User: The target is the ATP-dependent Clp protease adapter protein ClpS from Actinomycetota.

Target sequence: MRKVPMLEEQVETIPAASEFASQIWATVVWNDPINLMDYVQAVFQRHFGFSQARAHELMLQVHLTGRALVSKGPKERMEADVLAMHGYGLRSTLEPVTEVGE

Starting nanobody, numbered sequentially along its chain: QVQLVESGGGLVQAGGTLKLSCAASGSISGIYIMAWYRQAPGKQRELVASISISGFTTYADSVKGRFTISKDNAENTLYLRMNSLKPEDTAVYYCKATVNRRLSSDAYWGQGTQVTVSS

Backbone model:
Amino acid sequence: MRKVPMLEEQVETIPAASEFASQIWATVVWNDPINLMDYVQAVFQRHFGFSQARAHELMLQVHLTGRALVSKGPKERMEADVLAMHGYGLRSTLEPVTEVGE
Amino acid sequence: QVQLVESGGGLVQAGGTLKLSCAASGSISGIYIMAWYRQAPGKQRELVASISISGFTTYADSVKGRFTISKDNAENTLYLRMNSLKPEDTAVYYCKATVNRRLSSDAYWGQGTQVTVSS
Repeated sequence: MRKVPMLEEQVETIPAASEFASQIWATVVWNDPINLMDYVQAVFQRHFGFSQARAHELMLQVHLTGRALVSKGPKERMEADVLAMHGYGLRSTLEPVTEVGE
Repeated sequence: QVQLVESGGGLVQAGGTLKLSCAASGSISGIYIMAWYRQAPGKQRELVASISISGFTTYADSVKGRFTISKDNAENTLYLRMNSLKPEDTAVYYCKATVNRRLSSDAYWGQGTQVTVSS
């Protein structure tokens, strides 16, 4: 009648975020030898609605370091953003956002 | 094209200050972005700081609050003022000039200047 208390005390092994709605994905834009900096900045402003300053900052991050995370969210929305970036002629990929230590 | 000459490196004690200079000459009217990179032995070259023609600046997290990038447009000279230097800042520091507005632009590099920070 006494069940082994393998109950909920060990429930912290389930990062609920990782299984259902909580896995966060990112749209990444990569450096490329074709597009102009001003064009890339304009795409970021138009598609994502960034301020001029933020879009400029992200464009420079792509240029100076090779890539930038330009959007984060549910996988399906990030897939749509990757496709939109491809439609603008940008190099873009999808990747999971992994939690890093504090 | 563009010639870049760095100066101002040297040996300094931890906590000290150095100011690096990078003089640009040649066909400089097309320079859009200038930057400092550094490379420590056995490590990849990394961005330290950048400044655009409009004055927008970026910094690596490891140097924020300690380093300041600036540019003298009349002298076509890029500066990096490095305060509170740490042994981890020891590297060859390179100046880079981006001469067009393509995302992955052709760039000119200086020969580098050694910075050595001793404890």

All structures and effects on binding here are computed by a model rather than measured.

The first trial makes R101E and L103F in the binder's CDR3. What happens?

Model: Binder R101 forms a salt bridge with target D38 and a backbone hydrogen bond with M37. Binder L103 nestles against target N31, V40, M59 and V62, its backbone bonding to N35 and H63. Predicted affinity is far lower, with no reliable pose, so the starting design remains the reference. Glutamate may repel target D38, and phenylalanine may crowd the leucine's site.

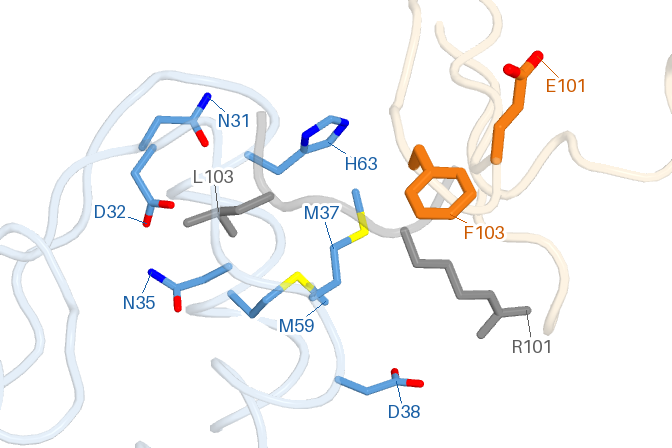
L103F and R101E overlaid on the reference pose, with old side chains gray, new ones orange and target residues, including D38 and M59, blue. These views use one predicted model apiece and draw its polar contacts as dashes; the text follows the consensus of the predictions, so the two can differ.

User: What about Y32K and I33Q in CDR1?

Model: Both original residues rest against target M37. The calculation strongly disfavors the pair and cannot place the binder with confidence. Charged and polar side chains are probably poorer partners for methionine.

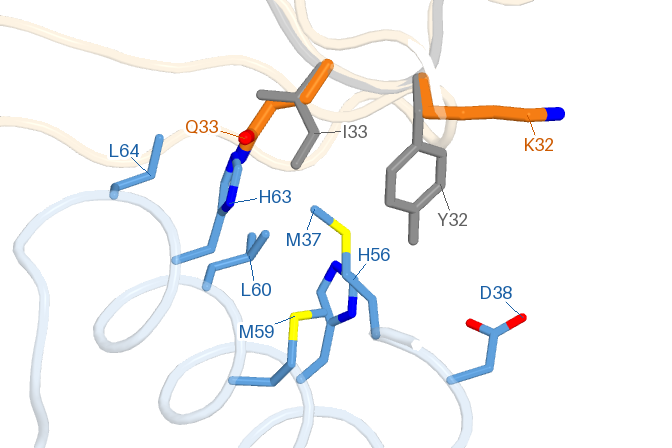
I33Q and Y32K overlaid on the reference pose near target M37 and H63.

User: And S50F, R102P and S105M?

Model: Binder S50 touches target L64, R102 hydrogen-bonds to the backbone of target I34, and S105 grazes target M37 and H63. Predicted affinity decreases sharply, leaving no dependable pose. Proline could distort CDR3, or either enlarged side chain could clash.

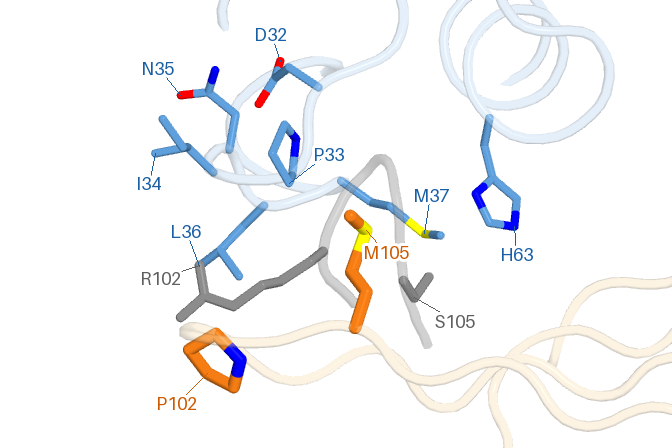
R102P and S105M overlaid on the reference pose beside target I34, M37 and H63.

User: How do S50D and F56L fare in CDR2?

Model: Binder S50 lies against target L64, and binder F56 against target H56 and L60. The variant underperforms badly in silico, and its placement is uncertain. Putting a charge beside leucine is a plausible cost, though F56L may contribute.

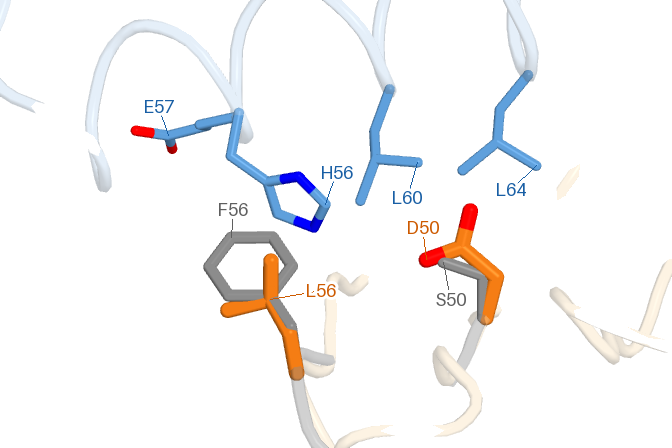
F56L and S50D overlaid on the reference pose near target H56, L60 and L64.

User: What do R101F and S104F do?

Model: Binder R101 pairs with target D38, while S104 sits against target D32 and P33 and bonds through its backbone to N31 and D32. The combination is computed to be highly unfavorable, with no trustworthy pose. It removes the salt bridge, and a large ring may not fit so close to the target's loop.

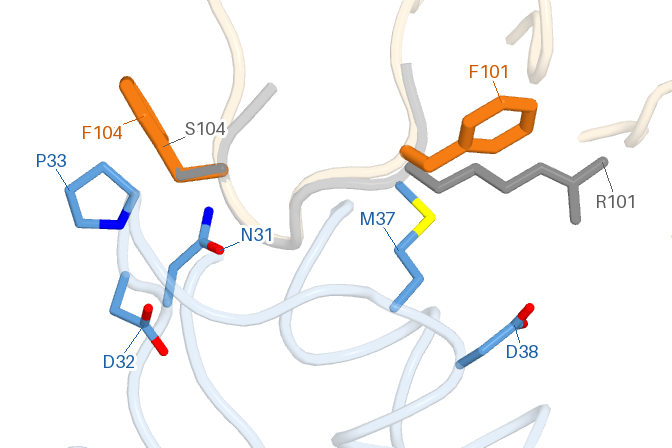
S104F and R101F with target N31, D32, P33 and D38.

User: Next are S52A, F56H and R101L.

Model: Binder S52 has no persistent contact, F56 leans on target H56 and L60, and R101 binds target M37 and D38. Predicted affinity is much lower, and no clear pose emerges. Lost hydrophobic packing or lost charge pairing might be responsible.

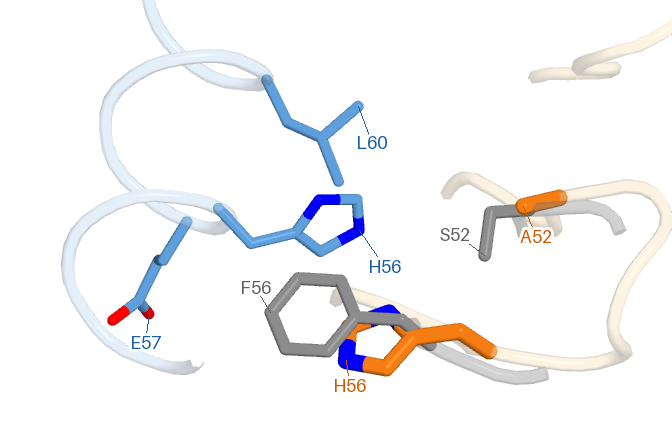
F56H and S52A with target H56, E57 and L60.

User: What about F56S with L103F?

Model: Binder F56 covers target H56 and L60, and L103 occupies the site around target V40, M59 and V62. This pair is heavily disfavored by the calculation, which settles on no pose. Serine may offer too little surface at one site, and phenylalanine too much at the other.

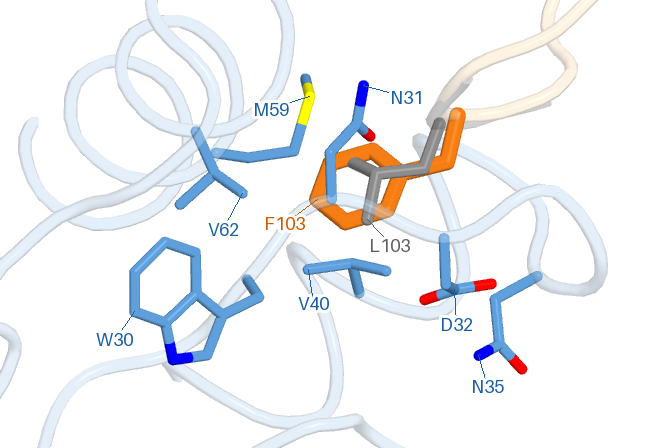
L103F with target N31, V40, M59 and V62.

User: And R101M, L103Y and S104T?

Model: These binder positions hold the target's loop at N31, D32, P33 and N35 and reach neighbors including D38 and V40. Predicted affinity decreases steeply, without a credible pose. Tyrosine's bulk and hydroxyl may suit the largely nonpolar leucine site poorly, but its effect is not isolated.

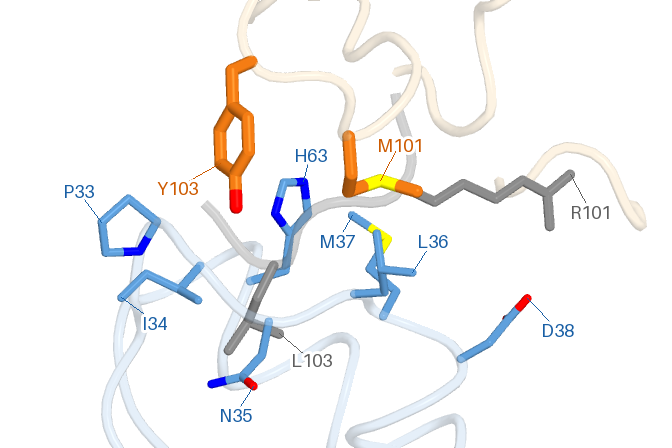
L103Y and R101M overlaid on the reference pose near target N35, M37 and D38.

User: How about F56M, N100R and S104G?

Model: Binder F56 contacts target H56 and L60, N100 brushes target M37, and S104 meets target N31, D32 and P33. The set greatly underperforms in silico, and the binding geometry is unresolved. Glycine might loosen the loop, or arginine might crowd it.

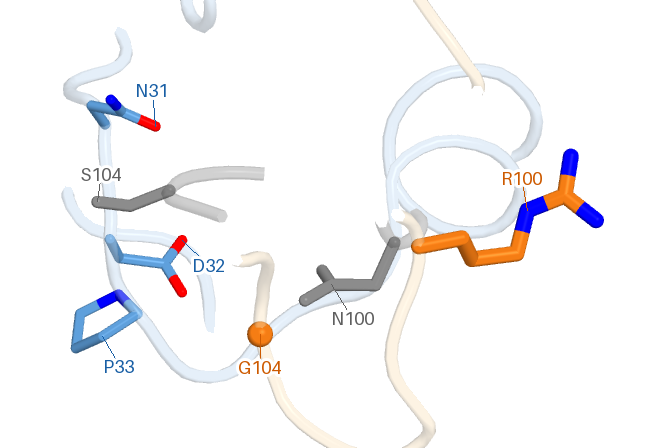
S104G and N100R overlaid on the reference pose with target N31, D32 and P33.

User: What happens with L103P and S104N?

Model: The backbone of binder L103 bonds to target N35 and H63, and that of S104 to target N31 and D32. The result is computed to be very unfavorable, with no reliable pose. Proline is the likelier cause, since it lacks a backbone NH and cannot reach as far as leucine.

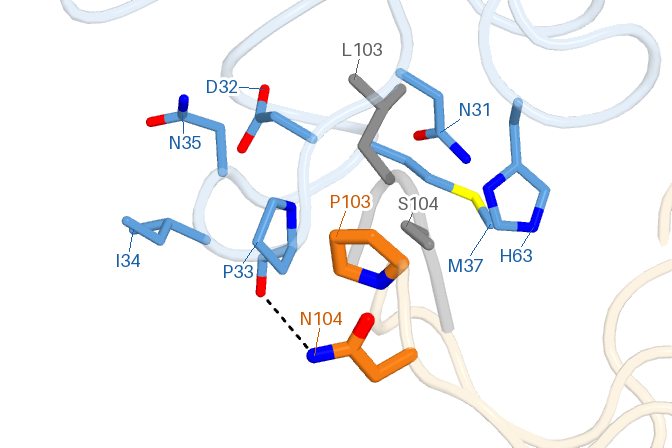
L103P and S104N with target N31, D32, N35 and H63.

User: And I33V, I53K and F56I?

Model: Binder I33 touches target M37, I53 has no lasting contact, and F56 rests on target H56 and L60. Predicted affinity is lower. Binder V33 only grazes target H63, I56 keeps target H56 but loses L60, and K53 finds no steady partner. Reduced packing could contribute, as could an indirect effect of lysine.

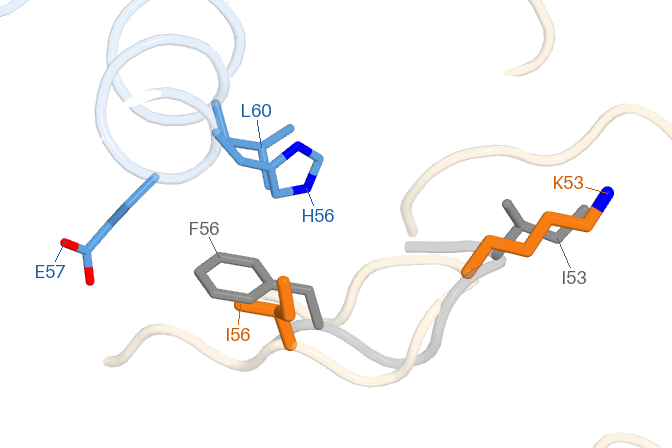
F56I and I53K with target H56, E57 and L60.

User: What about R101S, R102K and L103M?

Model: Binder R101 pairs with target D38, R102 bonds to the backbone of target I34, and L103 sits among target V40, M59 and V62. The calculation disfavors this set. Binder S101 keeps the backbone bond to target M37 but loses the salt bridge, and K102 loses the bond to target I34. Binder M103 still fills the leucine's site, and S104 rearranges its bonds to target N31 and D32. Methionine seems to fit, so the lost arginine contacts may explain the decline.

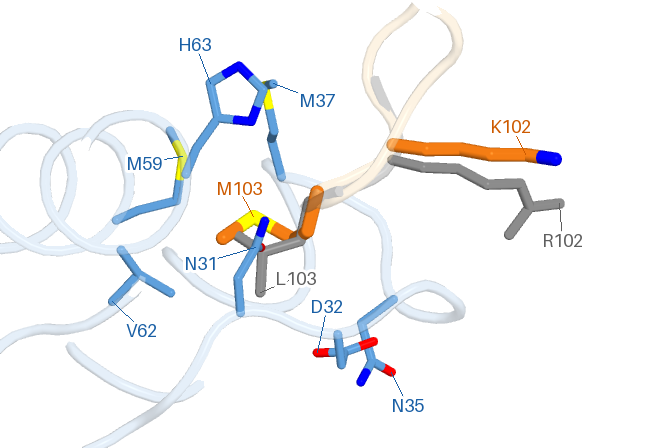
L103M and R102K with target N35, M37, M59 and H63.

User: How does L103M do alongside S50F and T98Q?

Model: Binder L103 packs around target M59, S50 touches target L64, and T98 both rests on and hydrogen-bonds to target H63. Predicted affinity is far lower, and the pose is indeterminate. Since M103 fitted in the previous trial, the larger residues at binder positions 50 and 98 are more suspect.

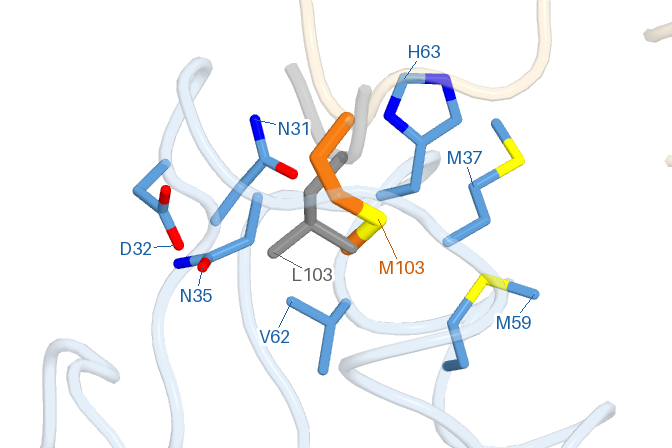
L103M with target N35, M59, V62 and H63.

User: What about I33V and F56I with N100G?

Model: Binder I33 packs against target M37, N100 barely reaches it, and F56 covers target H56 and L60. Predicted affinity increases, and this becomes the reference. Binder V33 now meets target L60 and L64, I56 retains target H56, and G100 still only brushes target M37. Binder S104 gains a bond to the backbone of target D32, while S50 and S104 lose packing.

I33V and F56I underperformed with I53K, so the difference lies in adding N100G, keeping I53, or both. Glycine may let CDR3 settle so that valine reaches the target's leucines.

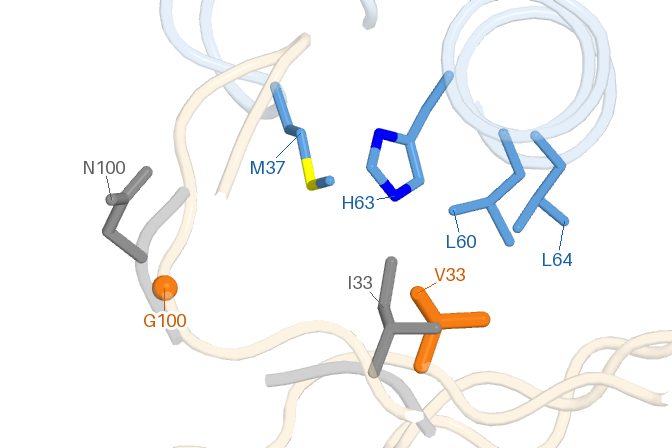
I33V and N100G with target M37, L60 and L64.

User: From that reference, what do Y32L, R102D and L103Y do?

Model: Binder Y32 touches target M37 and H56, R102 bonds to the backbone of target I34, and L103 lies against target V40, M59 and V62. The trio is computed to be strongly unfavorable, with no convincing pose. Aspartate adds negative charge near an acidic stretch of the target, and tyrosine may again be too bulky.

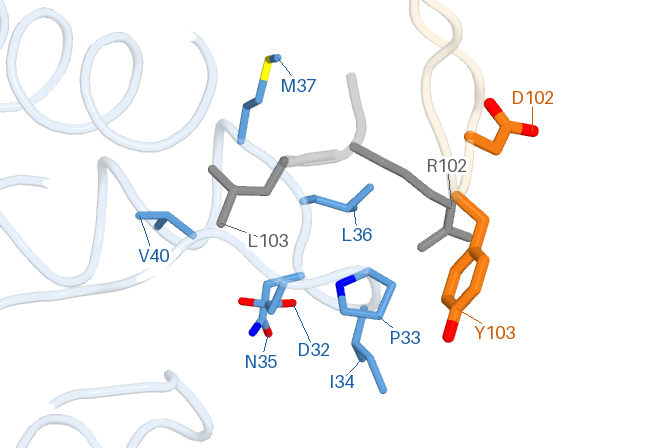
L103Y and R102D overlaid on the reference pose near target D32, I34 and V40.

User: And I56A, L103A and S104E?

Model: Binder I56 contacts target H56, L103 fills its site beside target M59, and S104 bonds to the backbone of target D32. Predicted affinity decreases greatly, and placement is unreliable. The alanines probably give up hydrophobic contact, while glutamate may repel target D32.

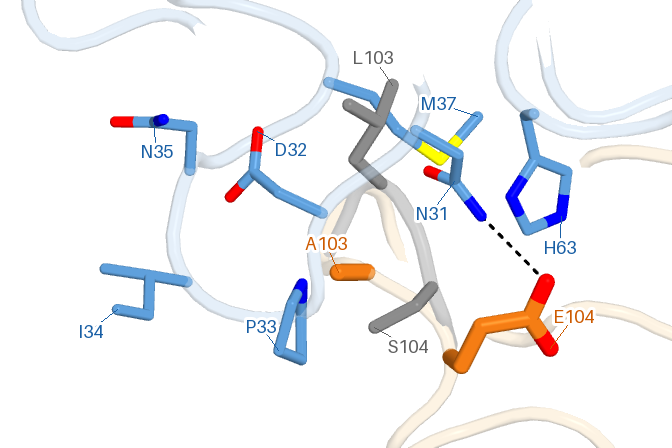
L103A and S104E with target N31, D32 and N35.

User: How about I56L, R101V and L103D?

Model: Binder I56 touches target H56, R101 binds target M37 and D38, and L103 contacts target V40, M59 and V62. The variant underperforms by a wide margin in silico, without a settled pose. Burying aspartate among those nonpolar residues is a likely penalty.

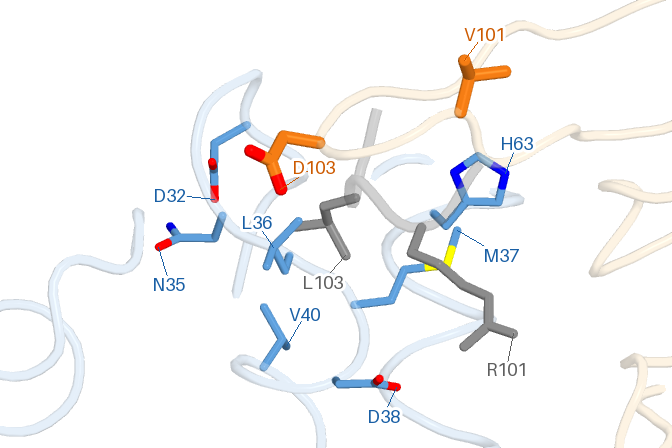
L103D and R101V overlaid on the reference pose near target M37, D38 and V40.

User: What happens with S52T, S54G and T58Y?

Model: In the reference, binder S52 hydrogen-bonds to target H56, S54 grazes that histidine, and T58 grazes target E57. The calculation favors this set, making it the new reference. Binder T52 lightly touches target H56 and L60, G54 has no steady contact, and Y58 skims target E57 and Q61.

Elsewhere, binder Y32 gains a hydrogen bond to target H56, and S104 one to target N31. Binder I56 loses its packing and R101 its salt bridge, so that bridge appears dispensable here. The new residues' own contacts do not explain the gain.

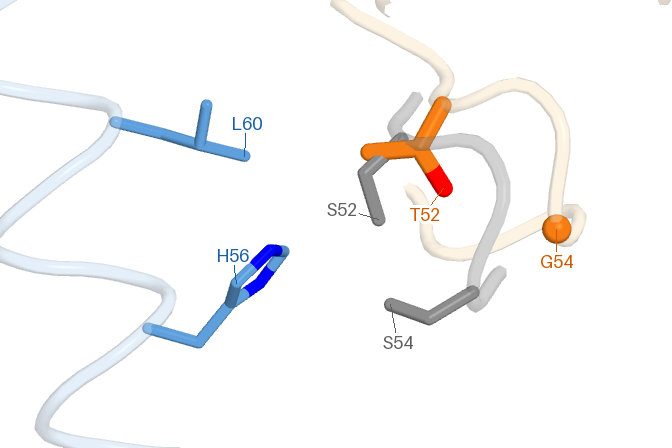
S52T and S54G with target H56 and L60.

User: And K96V with S104N?

Model: Binder K96 barely reaches target H63 and L64, while S104 hydrogen-bonds to target N31 and the backbone of D32. Predicted affinity is higher, and both substitutions enter the reference. Binder V96 packs against target L64, and N104 rests on target D32 and P33 with a backbone bond to N31.

The pose also shifts. Binder Y32 trades its bond to target H56 for one to D38, L47 moves from target L64 to E57 and L60, and Y37 loses its bond to the backbone of target L64. Valine plausibly suits that leucine better than charged lysine does, though neither substitution is isolated. Asparagine's fit here supports proline as the problem in the L103P trial.

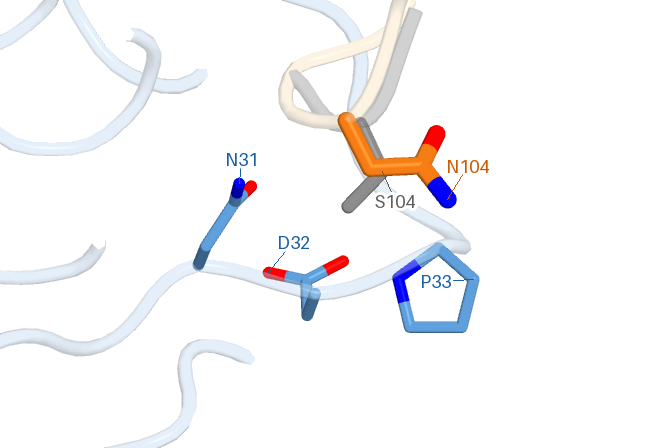
S104N with target N31, D32 and P33.

User: Which design is best overall?

Model: The current reference, with I33V, S52T, S54G, F56I, T58Y, K96V, N100G and S104N. Its predicted affinity is far higher than the starting design's, and its interface is confidently modelled.

Final sequence: QVQLVESGGGLVQAGGTLKLSCAASGSISGIYVMAWYRQAPGKQRELVASITIGGITYYADSVKGRFTISKDNAENTLYLRMNSLKPEDTAVYYCVATVGRRLNSDAYWGQGTQVTVSS

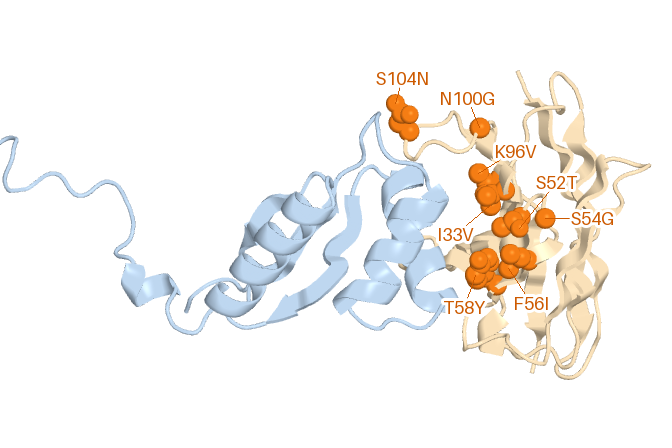
The whole final complex, with the target pale blue, the binder pale orange and side chains that differ from the start as orange spheres.

User: What does this target want from a binder?

Model: The predictions favor a CDR3 that follows the target's loop, with hydrogen bonds from binder R101, R102, L103 and N104 to target M37, I34, N35 and N31, largely through backbone atoms. Leucine at binder position 103 supplies a medium-sized hydrophobic anchor against target V40, M59, V62 and H63, and position 104 suits a small polar residue such as serine or asparagine.

Around this core, the predictions favor nonpolar surfaces from binder Y37, V96 and W109 against target L64, and from binder L47 against target L60. Small hydroxyl side chains, binder T98 and S50, bond to target H63 and H56 respectively. Tyrosines offer both packing and hydrogen bonds: binder Y32 with target D38, and binder Y58 bonding to target Q41 while resting on Q52 and H56.

The calculation disfavors variants with aromatic, very small, charged or proline residues at binder position 103, acids at 101, 102 or 104, and bulk or charge at 50. Every trial combines substitutions, so these preferences are inferences about predicted binding.